Biochemist: The site on this enamine deaminase, RidA from Nesterenkonia, mixes acidic and basic side chains with exposed backbone and small hydrophobic patches. How does a helical minibinder satisfy them all at once?

The target is: MKHTRIRPFNTKDTYPEQNLDNDLCQAVVANGVVYLRGQVAQDLETRESVGIGDVEAQTVQAMENISLLVTEAGGSIEDIVKVTVYLTDIRYRETVYRVMGRYLRGVHPVSTGLVVEALARPEWLVEIDATAVL

The starting binder is: GEELFLEVYEEVSEELGVDKDNPDFRKLMEEGYRIFLKRYKELGLDDSPEEFRKKLKRFFKSLARAYKAQASRGKKTVPQRIIENLVSFAL

Here is the predicted structure of the unmutated complex.
């Protein structure tokens, strides 16, 4: 099996208030593809929420997480081929795509953006799911 | 110094399940430490010893993860560009 797991975790540690017990991972590298867990404004070391009430700051944190994880996987932001953007309000779209666009200048991933009723914690306003090919 | 390097190196090796006696891994982490210290000085940072150790361990964990990803692809080390980027994330 050619799978590398980067930053495995259990949901009881990242969502202690939710009574969950699932073994997941921040990133999996399989056959040259980097599958990233959808990133939110959560510090990867402390697991604290960042930028509460501030969708711009939350997007910065999500993109910093993506960049760090893809770098640990052996790639860079330039290797991202697909993003899916989940928003809790359509009015965040312009700000989120502006911030994300600074990181992805010249990269040209395919993109899907949509609004959902909620993310896994109520303070999270944006989640960005990225896939990279090494 | 050298004592701090060894302390954090061994902690990270154990936590991430990497053989601390693997010479390729050891050489990489020593090179990483040198790059980390150089960049730390260039940025003019003046953390407490506890804050410095925190940043160093964060960096060493990221570098060890990168090593494992490269090793799983048959590589012996991590490219310098990746090391430098990981230093920047930790500082």
């Amino acid at each position: 099996m050619k799978h590398t797991r980067i930053r495995p975790f259990n949901t009881k540690d990242t969502y202690p208030e939710q009574n969950l017990d699932n073994d997941l991972c921040q990133a999996v590298v399989a056959n040259g593809v980097v599958y990233l867990r959808g990133q939110v404004a959560q510090d990867l070391e402390t697991r604290e929420s960042v930028g509460i009430g501030d969708v711009e700051a939350q997007t910065v944190q999500a993109m910093e997480n993506i960049s760090l994880l893809v770098t640990e996987a052996g790639g860079s932001i330039e290797d991202i081929v697909k993003v899916t953007v989940y928003l809790t309000d359509i009015r965040y779209r312009e700000t989120v795509y502006r911030v994300m666009g600074r990181y992805l200048r010249g990269v040209h991933p395919v993109s899907t953006g949509l609004v959902v009723e909620a993310l896994a914690r109520p303070e999270w306003l944006v989640e960005i799911d990225a896939t990279a090919v090494l | 110094g050298e004592e701090l390097f060894l302390e954090v190196y061994e902690e990270v090796s154990e936590e991430l399940g990497v053989d601390k006696d693997n010479p390729d891994f050891r050489k990489l982490m020593e090179e990483g430490y040198r790059i980390f210290l150089k960049r730390y000085k260039e940025l003019g940072l003046d953390d407490s010893p506890e804050e410095f150790r925190k940043k160093l361990k964060r960096f060493f964990k990221s570098l060890a993860r990168a090593y494992k990803a490269q090793a799983s692809r048959g590589k012996k080390t991590v490219p310098q560009r990746i090391i430098e980027n990981l230093v920047s994330f930790a500082l």

Structural biologist: It approaches with its third and fourth helices. Every structure and outcome here is computed, a prediction about the interface rather than a measurement. Each mutant is compared with the parent, the best design so far.

Biochemist: Binder Arg65, on the third helix, forms a salt bridge with target Glu72 but also lies against target Arg7. True or false: R65E changes predicted binding very little.

Structural biologist: False; it deteriorates sharply, and no reliable pose emerges. Reversing the charge might suit Arg7, but probably sets up repulsion with Glu72.

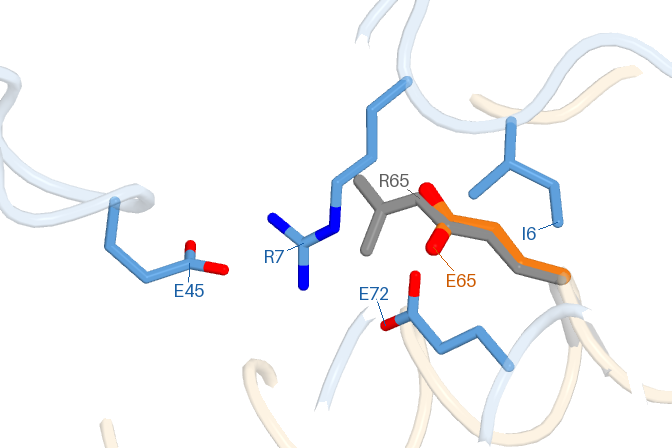
R65E overlaid on the parent's pose near target Arg7 and Glu72, with the old side chain gray, the new one orange and target residues blue. Only one of the repeated predictions is pictured each time, with dashes for its possible hydrogen bonds; the text counts only contacts that most of the models share.

Biochemist: Binder Gln70, on the same helix, only grazes target Gly74. Is Q70L predicted to enhance affinity, reduce it, or be neutral?

Structural biologist: To reduce it greatly, leaving the placement uncertain. So faint a contact doesn't explain the loss.

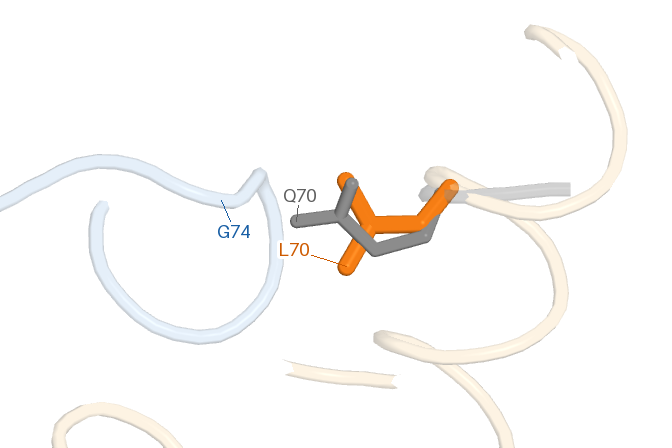
Q70L overlaid on the parent's pose, beside target Gly74.

Biochemist: Binder Ala69 rests on target Ala73. Say we introduce A69T. Gain, loss, or no real change?

Structural biologist: A predicted gain, so this becomes the parent. Thr69 keeps the Ala73 contact and hydrogen-bonds to the backbone of target Glu72; its hydroxyl probably helps by satisfying an exposed polar group. Elsewhere, binder Arg58 gains a salt bridge with target Asp43, while Arg65 loses its bridge to Glu72 and binder Ala66 eases away from that residue.

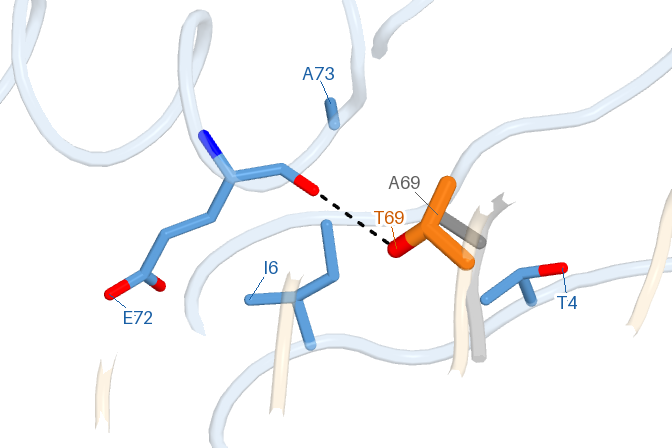
A69T with target Glu72 and Ala73.

Biochemist: Binder Ile35, on the second helix, has no consistent target contact. True or false: I35Q changes predicted binding very little.

Structural biologist: True. The glutamine makes no lasting contact either, which likely explains the indifference. Ile35 stays.

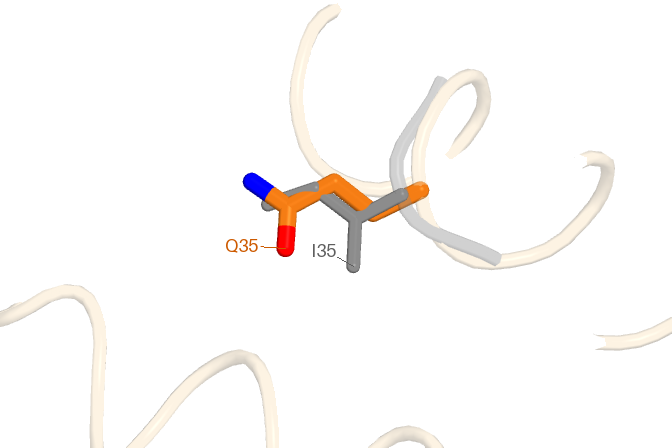
I35Q, with no target residue close enough to show.

Biochemist: Binder Arg58 pairs with target Asp43 and lies against Glu45, while Ala66 just brushes Glu72. How would you classify R58F with A66M?

Structural biologist: Strongly affinity-reducing in the prediction, with no dependable pose. Phenylalanine cannot form the salt bridge, and methionine may crowd the interface, but the two effects can't be separated.

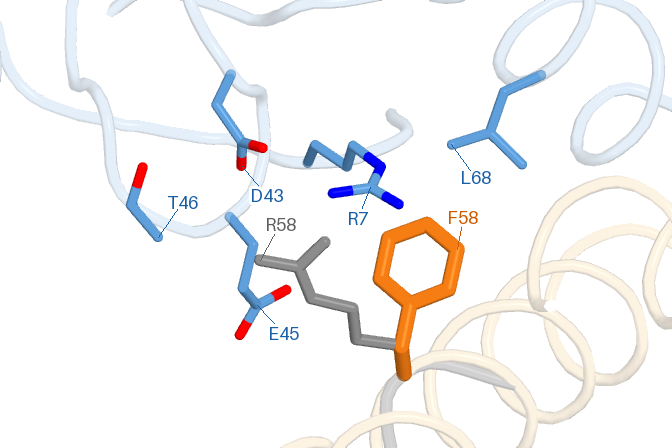
R58F overlaid on the parent's pose, near target Asp43 and Glu45.

Biochemist: Binder Lys61, also on the third helix, makes a salt bridge with target Glu45. Suppose we make K61R. Gain, loss, or neither?

Structural biologist: A large predicted loss, and the binder isn't placed with confidence. The charge is conserved, so the broader guanidinium group may be the difficulty.

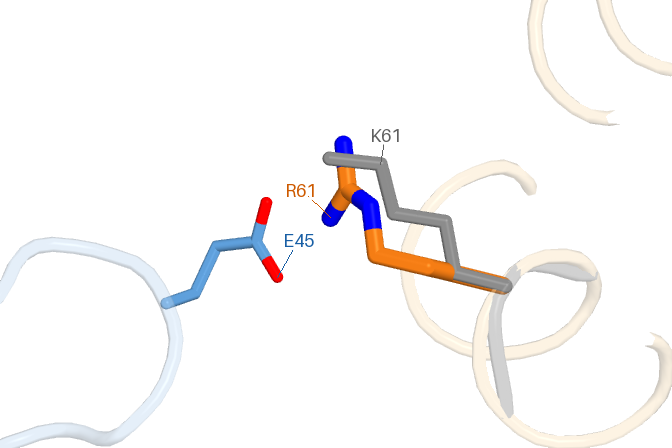
K61R overlaid on the parent's pose, beside target Glu45.

Biochemist: Binder Arg65 now lies against target Glu72 and the like-charged Arg7, without a salt bridge. True or false: R65Y makes little difference.

Structural biologist: False; predicted binding improves. Tyr65 still touches both and extends onto target Ile6 and Pro8. A neutral ring plausibly suits a spot flanked by opposite charges, repelling neither while covering hydrophobic surface. The parent now carries A69T and R65Y.

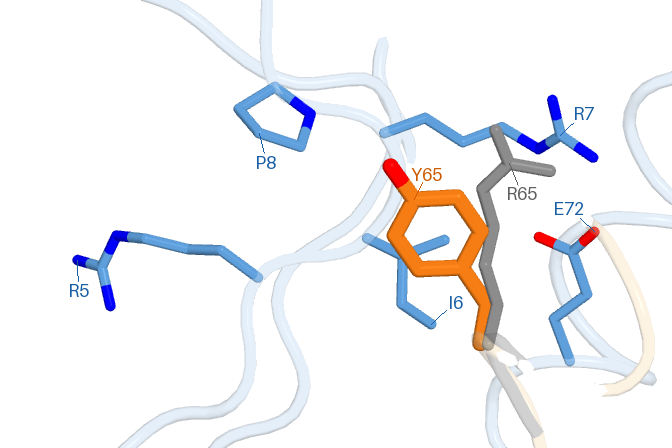
R65Y with target Ile6, Arg7, Pro8 and Glu72.

Biochemist: Binder Arg58 still bridges to target Asp43 and contacts Glu45. Is R58Y enhancing, reducing, or neutral?

Structural biologist: Predicted affinity falls steeply, with no trustworthy pose. This change stands alone, suggesting that the acidic loop wants a positive partner and an aromatic ring is no substitute.

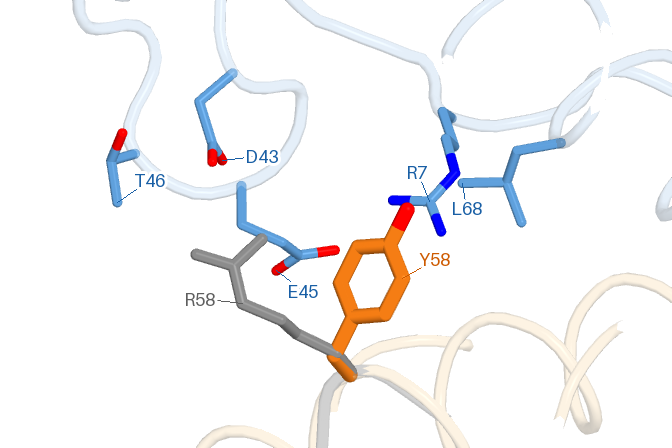
R58Y overlaid on the parent's pose, near target Asp43 and Glu45.

Biochemist: Binder Ser62, on the third helix, hydrogen-bonds to target Arg7 and Glu72 and nestles against the latter. Does S62M bring a gain, a loss, or no real change?

Structural biologist: A heavy predicted loss, with the pose unresolved. A hydroxyl can both donate and accept hydrogen bonds; methionine probably forfeits that and needs more room.

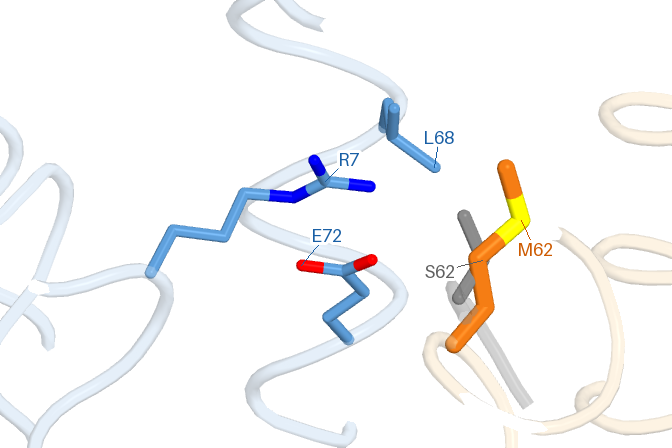
S62M with target Arg7, Leu68 and Glu72.

Biochemist: Binder Ala66 hardly reaches target Glu72. True or false: A66R leaves predicted binding much the same.

Structural biologist: False; it deteriorates. Arg66 hydrogen-bonds to the backbone of target Thr71 and Gly75 and leans on Glu72 and Gly74. Tyr65 and Thr69 gain contacts too, but binder Lys61 nears target Arg7, and binder Tyr65, Ile82 and Phe89 lose their packing on target Pro8, Gly74 and Thr71, respectively. The long side chain seems to shift the interface, costing more than it adds.

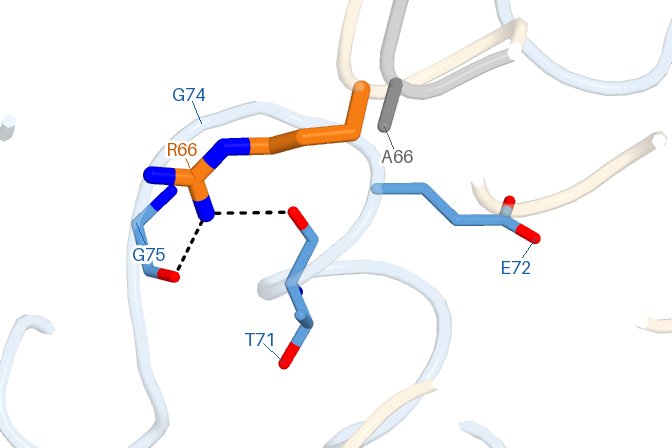
A66R with target Thr71, Glu72, Gly74 and Gly75.

Biochemist: In the Tyr65 parent, binder Lys61 both lies against target Glu45 and pairs with its charge. How does K61R classify in this background?

Structural biologist: As affinity-reducing in the model, though less severely than before. Arg61 keeps the salt bridge but comes close to target Arg7, so repulsion may contribute. Lysine stays.

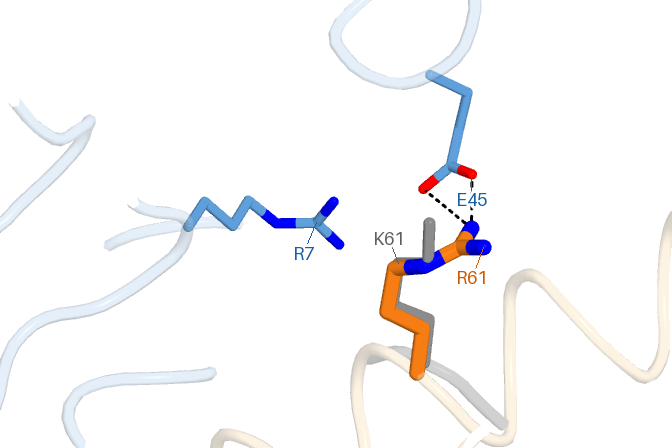
K61R with target Arg7 and Glu45.

Biochemist: Say we make S62K, replacing the binder serine that links target Arg7 and Glu72. Gain, loss, or neither?

Structural biologist: A large predicted loss, without a credible pose. Lysine could in principle pair with Glu72, but would bring charge near Arg7. Like methionine, it is probably too long for this spot.

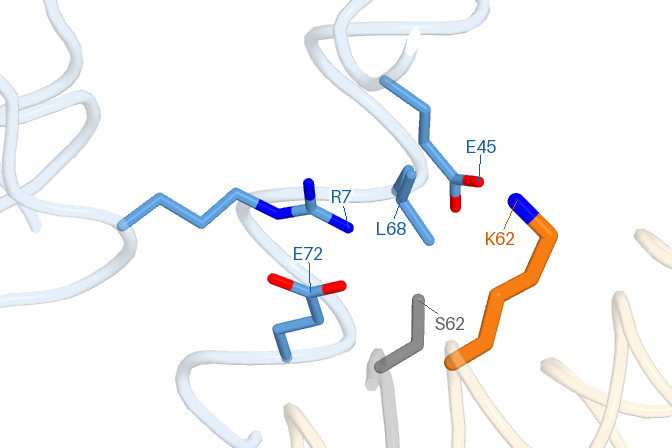
S62K with target Arg7, Leu68 and Glu72.

Biochemist: Binder Gln70 skims target Gly74, and binder Arg73 lightly touches target Ala73 and Leu134. True or false: Q70E with R73K has little effect.

Structural biologist: False; predicted binding deteriorates greatly. Glu70 still skims Gly74, while Lys73 has no persistent contact. These small differences don't account for the drop, and neither change can be singled out.

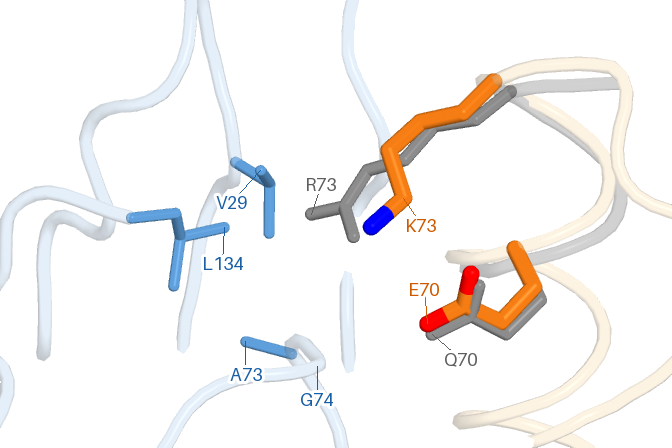
Q70E and R73K with target Ala73, Gly74 and Leu134.

Biochemist: Binder Lys61 has its salt bridge to target Glu45, and Ala66 its faint contact with Glu72. Is K61H with A66K enhancing, reducing, or neutral?

Structural biologist: Strongly reducing, by prediction, and the docking is uncertain. Histidine is shorter and mostly uncharged, so it may lose the bridge, while lysine adds bulk at 66. Either could be responsible.

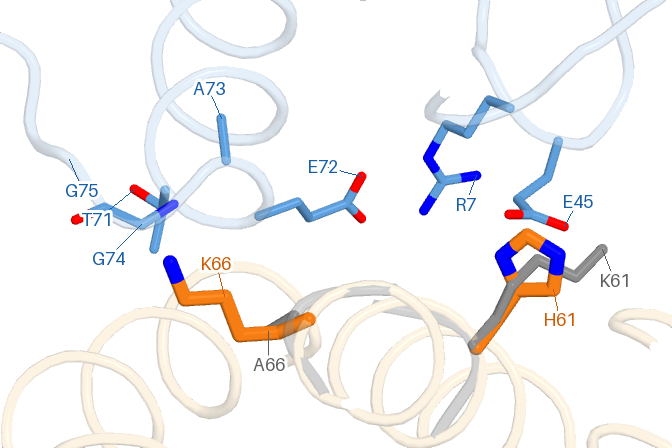
K61H and A66K overlaid on the parent's pose, near target Glu45 and Glu72.

Biochemist: Binder Tyr65 covers target Ile6, Arg7, Pro8 and Glu72, with Ala66 at the edge of Glu72. Suppose we combine Y65M and A66Y. Gain, loss, or no real change?

Structural biologist: A large predicted loss, with no convincing pose. Methionine may cover less than the ring does, and tyrosine may not fit at 66, but the pair doesn't tell us which matters.

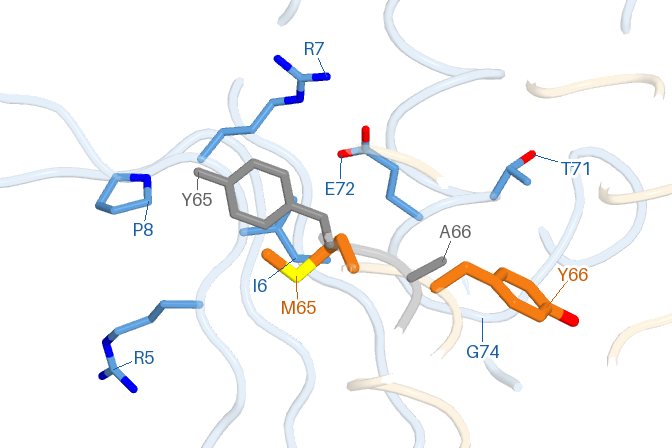
Y65M and A66Y with target Ile6, Arg7, Pro8 and Glu72.

Biochemist: Binder Ser72 hydrogen-bonds to target Thr4, and Phe89, on the fourth helix, sits on target Ser67, Leu68 and Thr71. True or false: S72D with F89L changes little.

Structural biologist: False; predicted binding improves, and both changes join the parent. Asp72 keeps the Thr4 hydrogen bond and settles against target Lys2 in a salt bridge. Leu89 retains Ser67 and Leu68 but gives up Thr71. The new charge pair is a plausible cause, though the smaller leucine might also fit better; neither is tested alone.

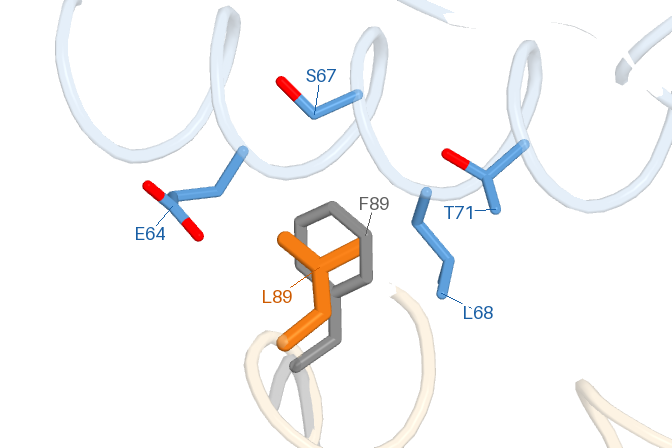
F89L with target Ser67, Leu68 and Thr71.

Biochemist: Binder Glu50, early in the third helix, has no stable target contact. How would you classify E50A?

Structural biologist: Neutral for predicted affinity. Alanine makes no regular contact either, so the position probably contributes little to the interface. Glu50 stays.

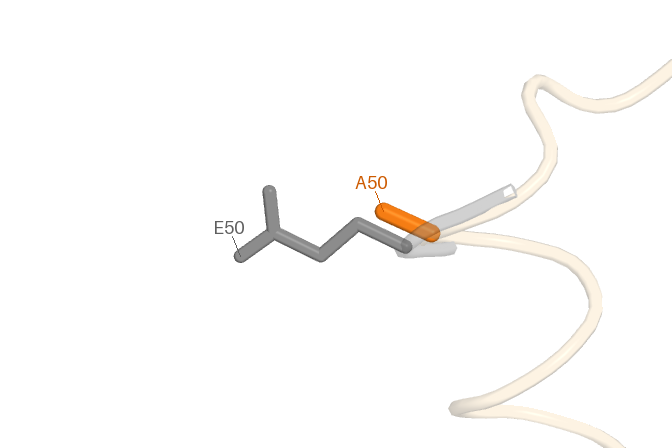
E50A, with no target residue close enough to show.

Biochemist: Which design comes out best overall?

Structural biologist: The one carrying R65Y, A69T, S72D and F89L. Its interface is confidently modelled, and it is predicted to bind far better than the starting design.

Its sequence is: GEELFLEVYEEVSEELGVDKDNPDFRKLMEEGYRIFLKRYKELGLDDSPEEFRKKLKRFFKSLAYAYKTQADRGKKTVPQRIIENLVSLAL

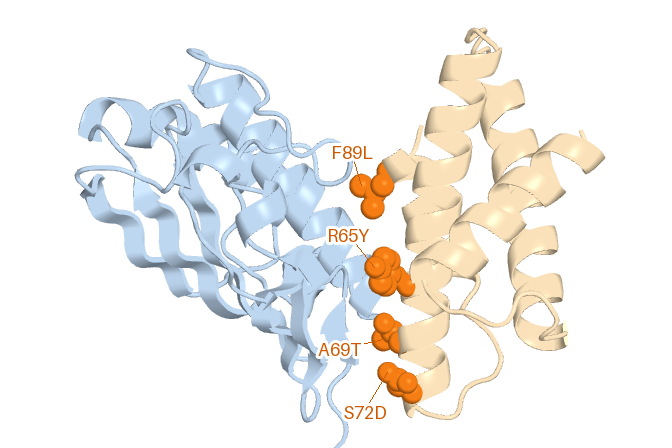
The final complex, with the target pale blue, the binder pale orange and side chains that differ from the start as orange spheres.

Biochemist: So what does this target want from a binder?

Structural biologist: On the binder's third helix, the predictions favor Arg58 and Lys61 facing the target's acidic Asp43 and Glu45, and a small hydroxyl at 62 linking target Arg7 and Glu72. They favor tyrosine at 65 over target Ile6 and Pro8, and threonine at 69 to reach the Glu72 backbone. Aspartate at 72, facing target Lys2 and Thr4, is favored together with leucine at 89, on target Ser67 and Leu68. On the fourth helix, Ile82 also meets target Gly74, while Asn85 and Leu86 hold target Thr71, though those three are never varied.

The predictions argue against an aromatic at 58, arginine at 61, long side chains at 62 and an acid at 65. Alanine is best kept at 66 and glutamine at 70: despite their faint contacts, every mutant that replaces either is predicted to bind worse.